The surface covered by this nanobody is a patch of helices and adjoining loops on acyl carrier protein, a small, acidic protein.

Target sequence: MSDQIFQRVKQIIVKQLGVDEDKVTLEARFIDDLGADSLDTVEVVMAFEEEFGCEISDDASQKIMSVQDAVSFLSENATK

Starting nanobody: EVQLVESGGGLVQAGGSLRLSCVASGITIEGDYIAWYRQPPGNERDWVATILDDQTAYADSVKGRFTVSRDNAKNTLYLQMNSLEPEDTATYYCWDPDNNIWGQGTLVTVSS

Predicted structure:
């Protein structure tokens, strides 16, 4: 199994947003599908930074709207 | 050593179709997160499509025209490209981020 990055992203989303694991699909959108509000998105972004050892600028965080967006960014930028 | 090799690129007329292949060696790609990217001439590499288990995701610019699939027996990822447009001209790469490996790319040129 080498879907390690997606699983790490999924577990963070489940923990931070309190959603069912089966709702976290690649195409799921944080606000529209997973019910995140503005505070949730800030907290999720911070959790991603800590888990993957990277910085997510304000510009980049505004472009991260779906689970696939997060996986793509983190796959390209993770240090751990 | 893990290696990804793309093939199937070439010259095709607008409106045409082309199927790209990405053959993996050194790993079994079943269940892996694998993505197709493309780099248009003189531009940055852009995400095109992703497959993970039974899930797929596509960039808006290709949704409905491109289909990603996997043949686990051949350890090969495919990208079926239909209704091609000149704007689809690019070098296409497959990428496995968990193994941190890119293919060398295959050039697709779409003529008007």
């Amino acid at each position: 199994m080498s879907d390690q990055i997606f699983q790490r992203v999924k577990q963070i989303i489940v923990k931070q947003l309190g959603v069912d694991e089966d709702k976290v699909t690649l195409e799921a959108r944080f606000i529209d599908d997973l019910g995140a509000d503005s505070l949730d998105t800030v907290e999720v972004v911070m959790a991603f930074e800590e888990e993957f050892g990277c910085e997510i600028s304000d510009d980049a965080s505004q472009k991260i709207m779906s689970v696939q967006d997060a996986v793509s960014f983190l796959s390209e930028n993770a240090t751990k | 050593e893990v290696q990804l090799v793309e093939s199937g690129g070439g010259l095709v007329q607008a409106g045409g179709s082309l199927r790209l292949s990405c053959v993996a060696s050194g790993i079994t790609i079943e269940g892996d997160y694998i993505a197709w990217y493309r780099q248009p001439p003189g531009n940055e590499r852009d995400w095109v499509a992703t497959i993970l288990d039974d899930q797929t995701a596509y960039a808006d610019s290709v949704k409905g025209r491109f289909t990603v699939s996997r043949d686990n027996a051949k350890n090969t990822l495919y990208l079926q490209m239909n209704s091609l447009e000149p704007e689809d001209t690019a070098t296409y790469y497959c990428w496995d981020p968990d193994n941190n490996i890119w293919g060398q790319g295959t050039l697709v040129t779409v003529s008007s």

All structures and binding outcomes here are computed predictions, not assay results. Numbering runs sequentially along each chain, without an antibody scheme. Every mutation is in the binder, and each variant is compared with the template, the best design so far.

Tell me whether the Q55F (CDR2), P97E (CDR3) variant is predicted to gain or lose affinity. The starting design has no reliable pose, so neither old residue has assignable contacts.

Prediction: It loses affinity. The pose remains uncertain, and neither mutation can be singled out.

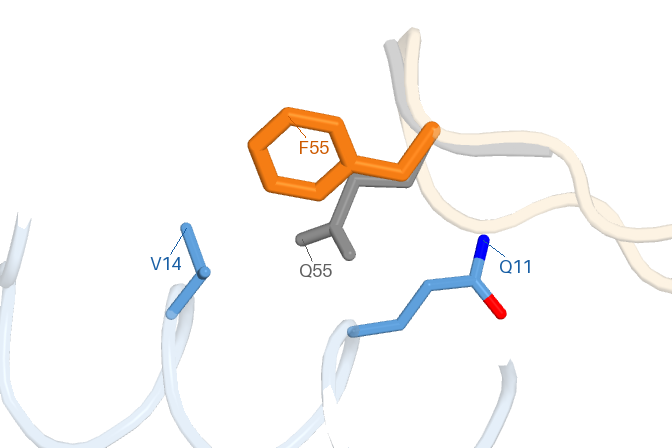
Q55F near target Q11 and V14, with the old binder laid onto the new pose; the old side chain is gray, the new one orange and target residues blue. Throughout, dashed lines are the polar contacts of just the one model drawn; the text follows the consensus of the predictions, so the two can differ.

Is the binder predicted to be worse after L52Y in CDR2? The contacts of L52 are likewise unknown.

Prediction: Yes, it binds worse. There is still no dependable pose to explain why.

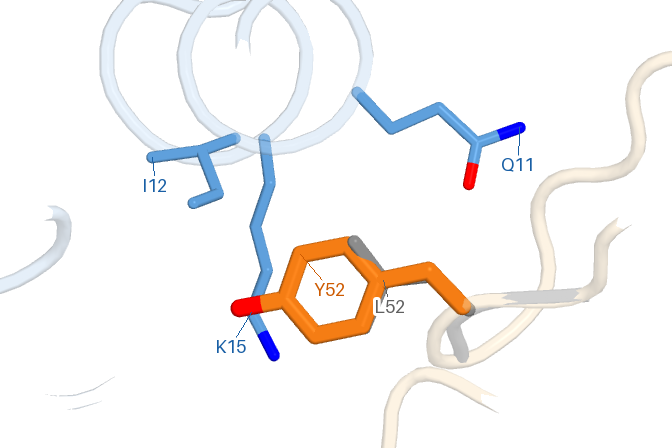
L52Y near target Q11, I12 and K15, with the old binder laid onto the new pose.

Quick check on Y33L in CDR1, where the tyrosine has no assignable contacts: gain, loss, or wash?

Prediction: Gain. A credible pose appears, with L33 against target V71. A smaller, nonpolar side chain probably suits this hydrophobic spot better than tyrosine. This variant becomes the template.

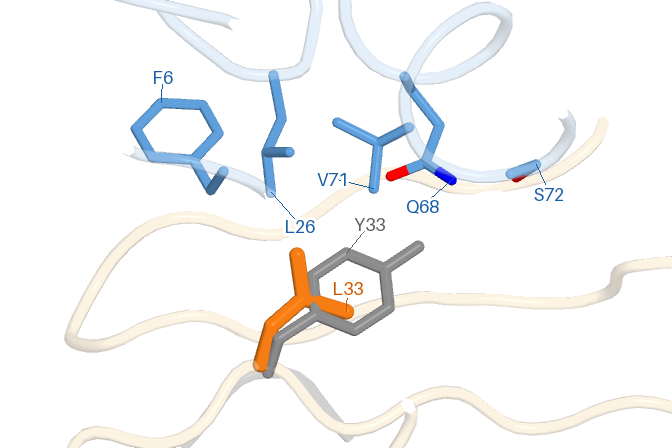
Y33L with target F6, L26, Q68, V71 and S72.

Does P97G gain or lose modelled affinity? Binder P97 rests against target S75.

Prediction: It loses a great deal, and the pose becomes unreliable. Glycine removes the ring's packing surface and may loosen CDR3.

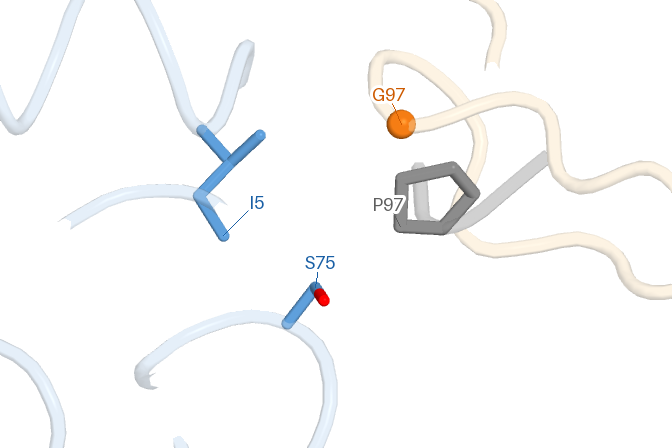
P97G with target I5 and S75.

Is the binder expected to be worse after A57L? This CDR2 alanine packs against target E27 and Q68.

Prediction: Yes, it binds far worse, with no trustworthy pose. Leucine is probably too bulky for the space beside these polar residues.

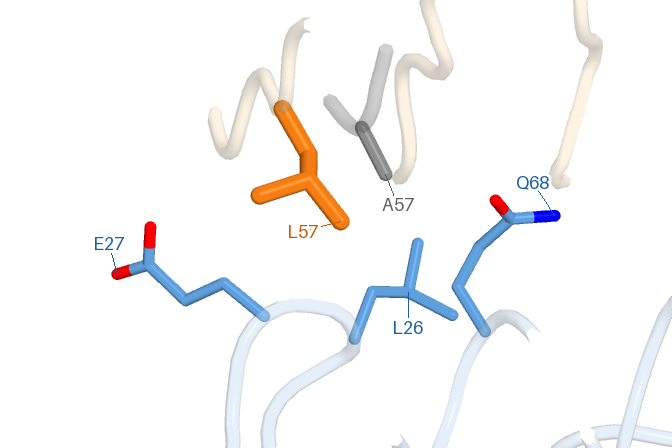
A57L with target L26, E27 and Q68.

Gain, loss, or wash for T56A, at a CDR2 threonine that only grazes target E27?

Prediction: Loss. The pose becomes uncertain. So light a contact hardly explains this; threonine may help shape the loop.

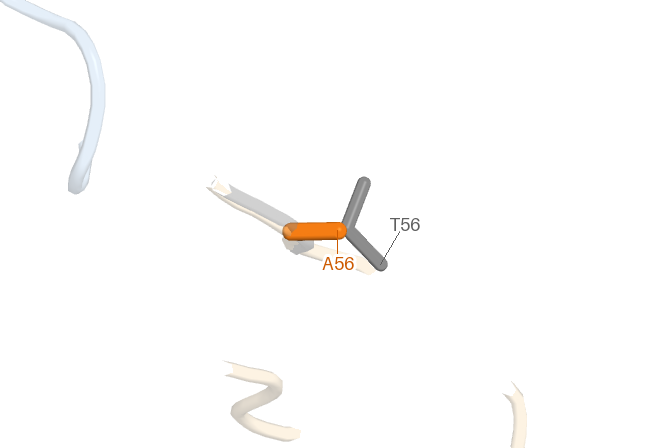
T56A, with no target residue close enough to draw.

Tell me whether G31A gains or loses predicted affinity. This CDR1 glycine brushes target Q4.

Prediction: Neither; affinity is about unchanged. Alanine also brushes Q4, though binder L33 loses its contact with target V71. This edge position seems to tolerate a methyl group. The template keeps glycine.

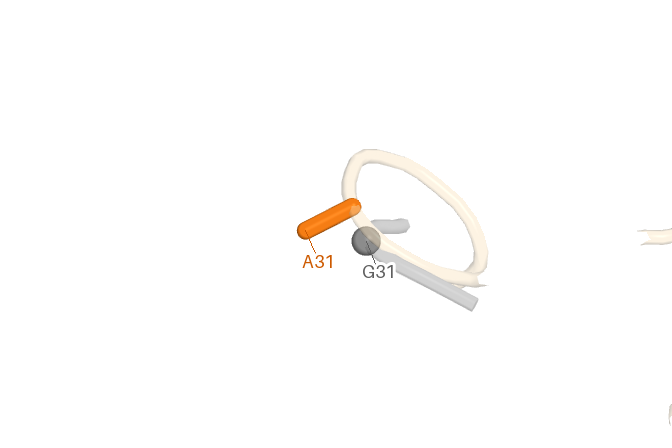
G31A, with no target residue near enough to show.

Is the modelled binder worse after P97I, which replaces the proline lying against target S75?

Prediction: Yes, it binds far worse and has no reliable pose. Hydrophobic bulk apparently cannot replace proline's compact ring or its restraint on the backbone.

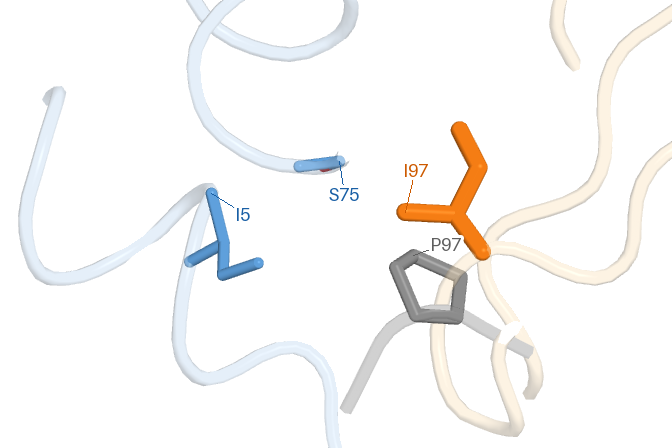
P97I with target I5 and S75.

Quick check on D32V with T56G: gain, loss, or wash? Binder D32, in CDR1, has no lasting target contact, and T56 skims target E27.

Prediction: A large loss, leaving the pose uncertain. Losing threonine again may contribute, as T56A suggests, but the two mutations cannot be separated.

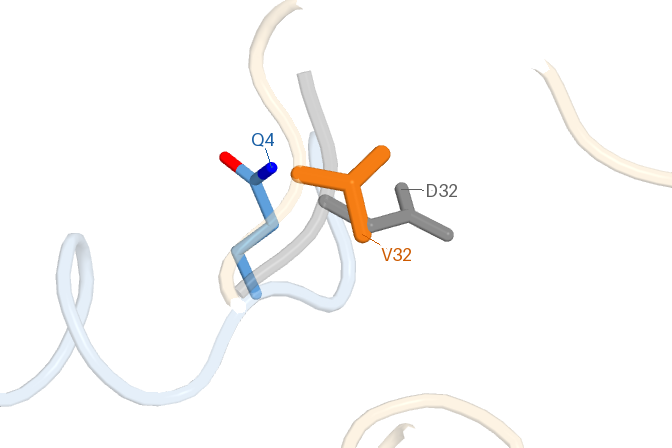
D32V with target Q4.

Does L33A gain or lose computed affinity? Binder L33 leans on target V71.

Prediction: It loses affinity, along with a dependable pose. Alanine probably falls short of V71. Taken with the tyrosine result, this suggests a preference for a medium-sized hydrophobe.

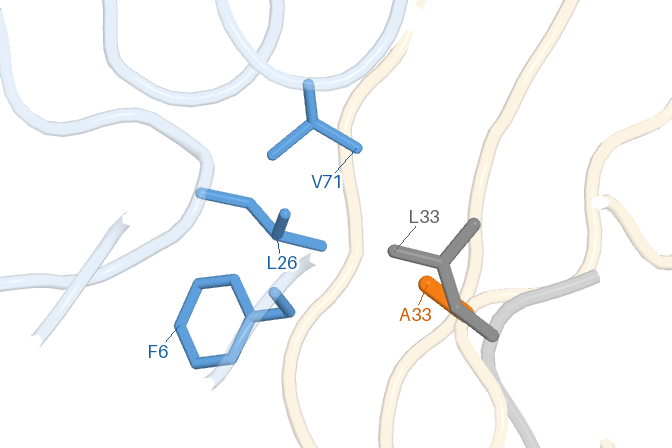
L33A with target F6, L26 and V71.

Is the binder predicted to be worse after D98S? This CDR3 aspartate packs against target Q4 and hydrogen-bonds to the backbone of I5.

Prediction: Yes, it binds worse, and its placement becomes unclear. Serine is shorter and uncharged, so it is probably a poorer partner for that backbone NH.

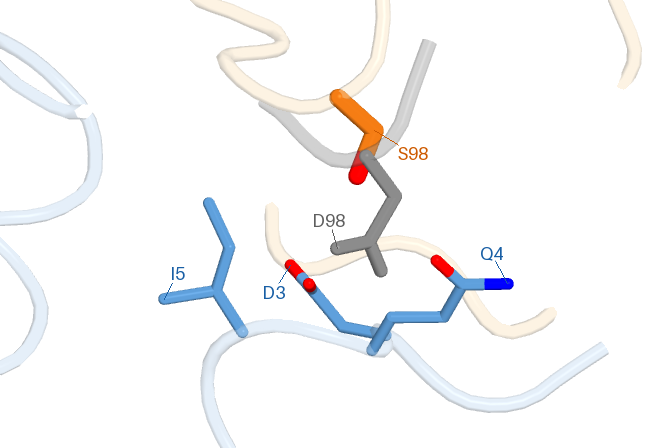
D98S with target D3, Q4 and I5.

Gain, loss, or wash for N100K, at a CDR3 asparagine with no persistent target contact?

Prediction: Gain. The lysine makes no persistent contact either, but binder W95 gains a hydrogen bond to target S75 while losing its packing on E76, and binder P97 now reaches target I5. The loop may settle differently, or positive charge may suit the acidic target. N100K joins Y33L in the template.

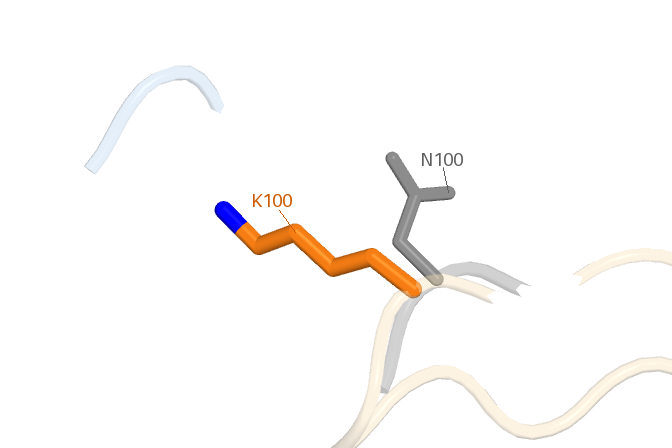
N100K, with no target residue close enough to draw.

Tell me whether I34M gains or loses modelled affinity. This CDR1 isoleucine has no regular contact with the target.

Prediction: Neither; affinity stays about level. Methionine also stays clear of the target, so the hydrophobic swap probably matters little to the interface. It is not kept.

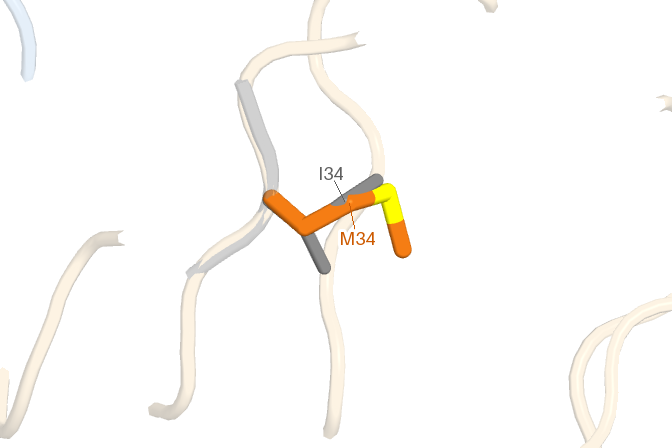
I34M, with no target residue near enough to show.

Is the binder expected to be worse after D53N? This CDR2 aspartate makes no consistent target contact.

Prediction: No, it binds about the same. Asparagine makes none either. Binder A57 picks up packing against target E27, while W95 stops packing against target S75. Removing this negative charge brings no evident benefit, and the template stands.

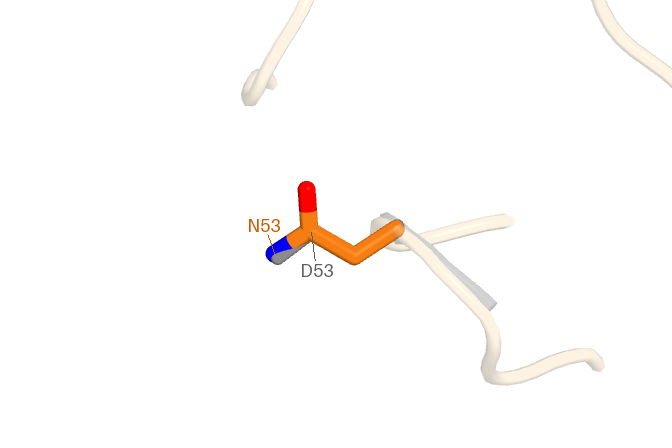
D53N, with no target residue close enough to draw.

Quick check on P97T, with the proline now touching both target I5 and S75: gain, loss, or wash?

Prediction: A large loss, with no credible pose. Glycine, isoleucine and threonine differ in size and polarity yet all fare badly, which points to the proline ring itself.

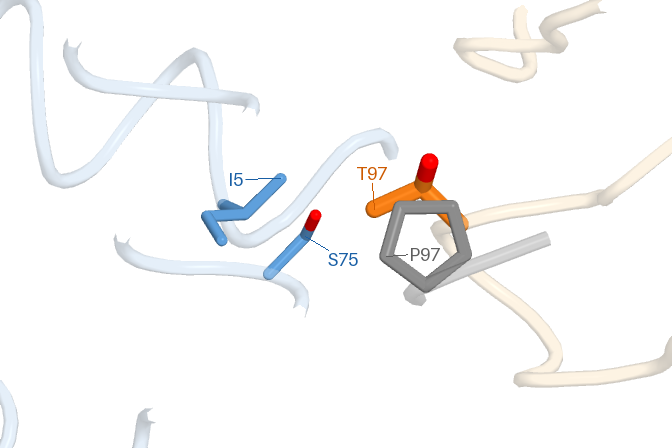
P97T with target I5 and S75.

Does D32K with D53G gain or lose predicted affinity? Binder D32 now just brushes target M1, while D53 has no stable contact.

Prediction: It gains affinity. Neither new residue holds a steady contact, but binder L33 adds packing against target F6, and binder L52 against target L26. A more positive charge or a more flexible CDR2 may help, though neither mutation can be credited alone. Both enter the template.

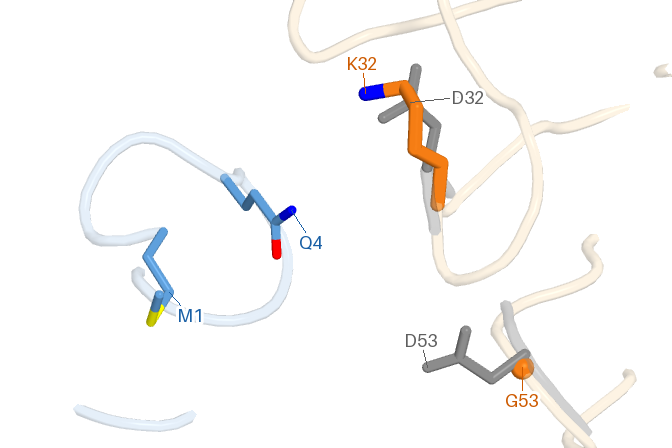
D32K and D53G with target M1 and Q4.

Is the modelled binder worse after D98M? The aspartate still lies against target Q4 and hydrogen-bonds to the I5 backbone.

Prediction: Yes, it binds far worse, and the pose is no longer reliable. Methionine is a poor hydrogen-bond acceptor, so this result, like D98S, suggests that the carboxylate matters.

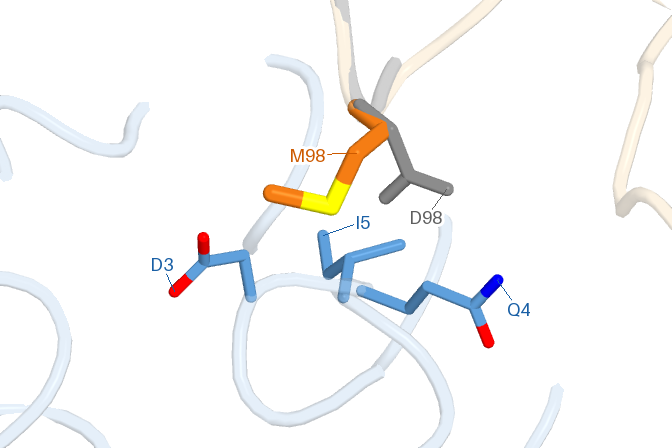
D98M with target D3, Q4 and I5, the variant laid onto the earlier design's pose.

The best design carries D32K, Y33L, D53G and N100K. It is predicted to bind far better than the start, with moderate confidence in its interface.

Final nanobody: EVQLVESGGGLVQAGGSLRLSCVASGITIEGKLIAWYRQPPGNERDWVATILGDQTAYADSVKGRFTVSRDNAKNTLYLQMNSLEPEDTATYYCWDPDNKIWGQGTLVTVSS

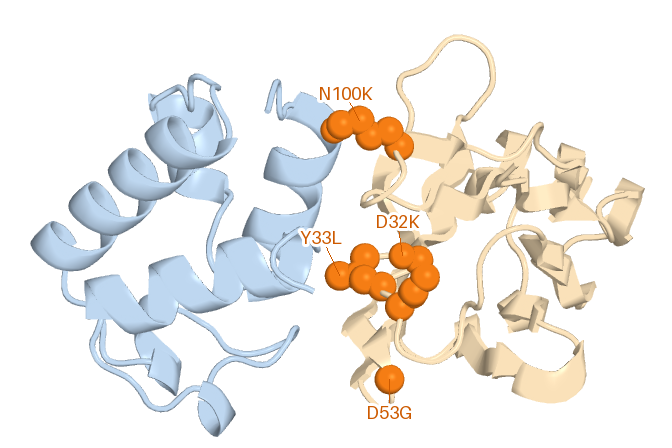
The final complex, with the target pale blue, the binder pale orange and side chains that differ from the start as orange spheres.

The predictions favor medium-sized hydrophobes over the target's nonpolar patch: binder L33 against target F6 and V71, and binder L52 against F6 and L26. In CDR3 they favor proline at 97, against target I5 and S75, and aspartate at 98, against target Q4 and bonded to the I5 backbone. Position 57, beside target Q68, appears to need a small side chain.

Polar contacts complete the modelled interface. Binder Y37 hydrogen-bonds to target E76, T50 to Q68, Q55 to the L26 backbone and W95 to S75, while binder W47 packs against Q68. None of these binder residues was mutated alone, so their individual importance is untested.

Away from direct contact, the predictions favor lysine at binder position 100, and lysine at 32 paired with glycine at 53. They argue against replacing P97 or D98, enlarging A57 to leucine, trimming T56, or putting tyrosine or alanine at 33.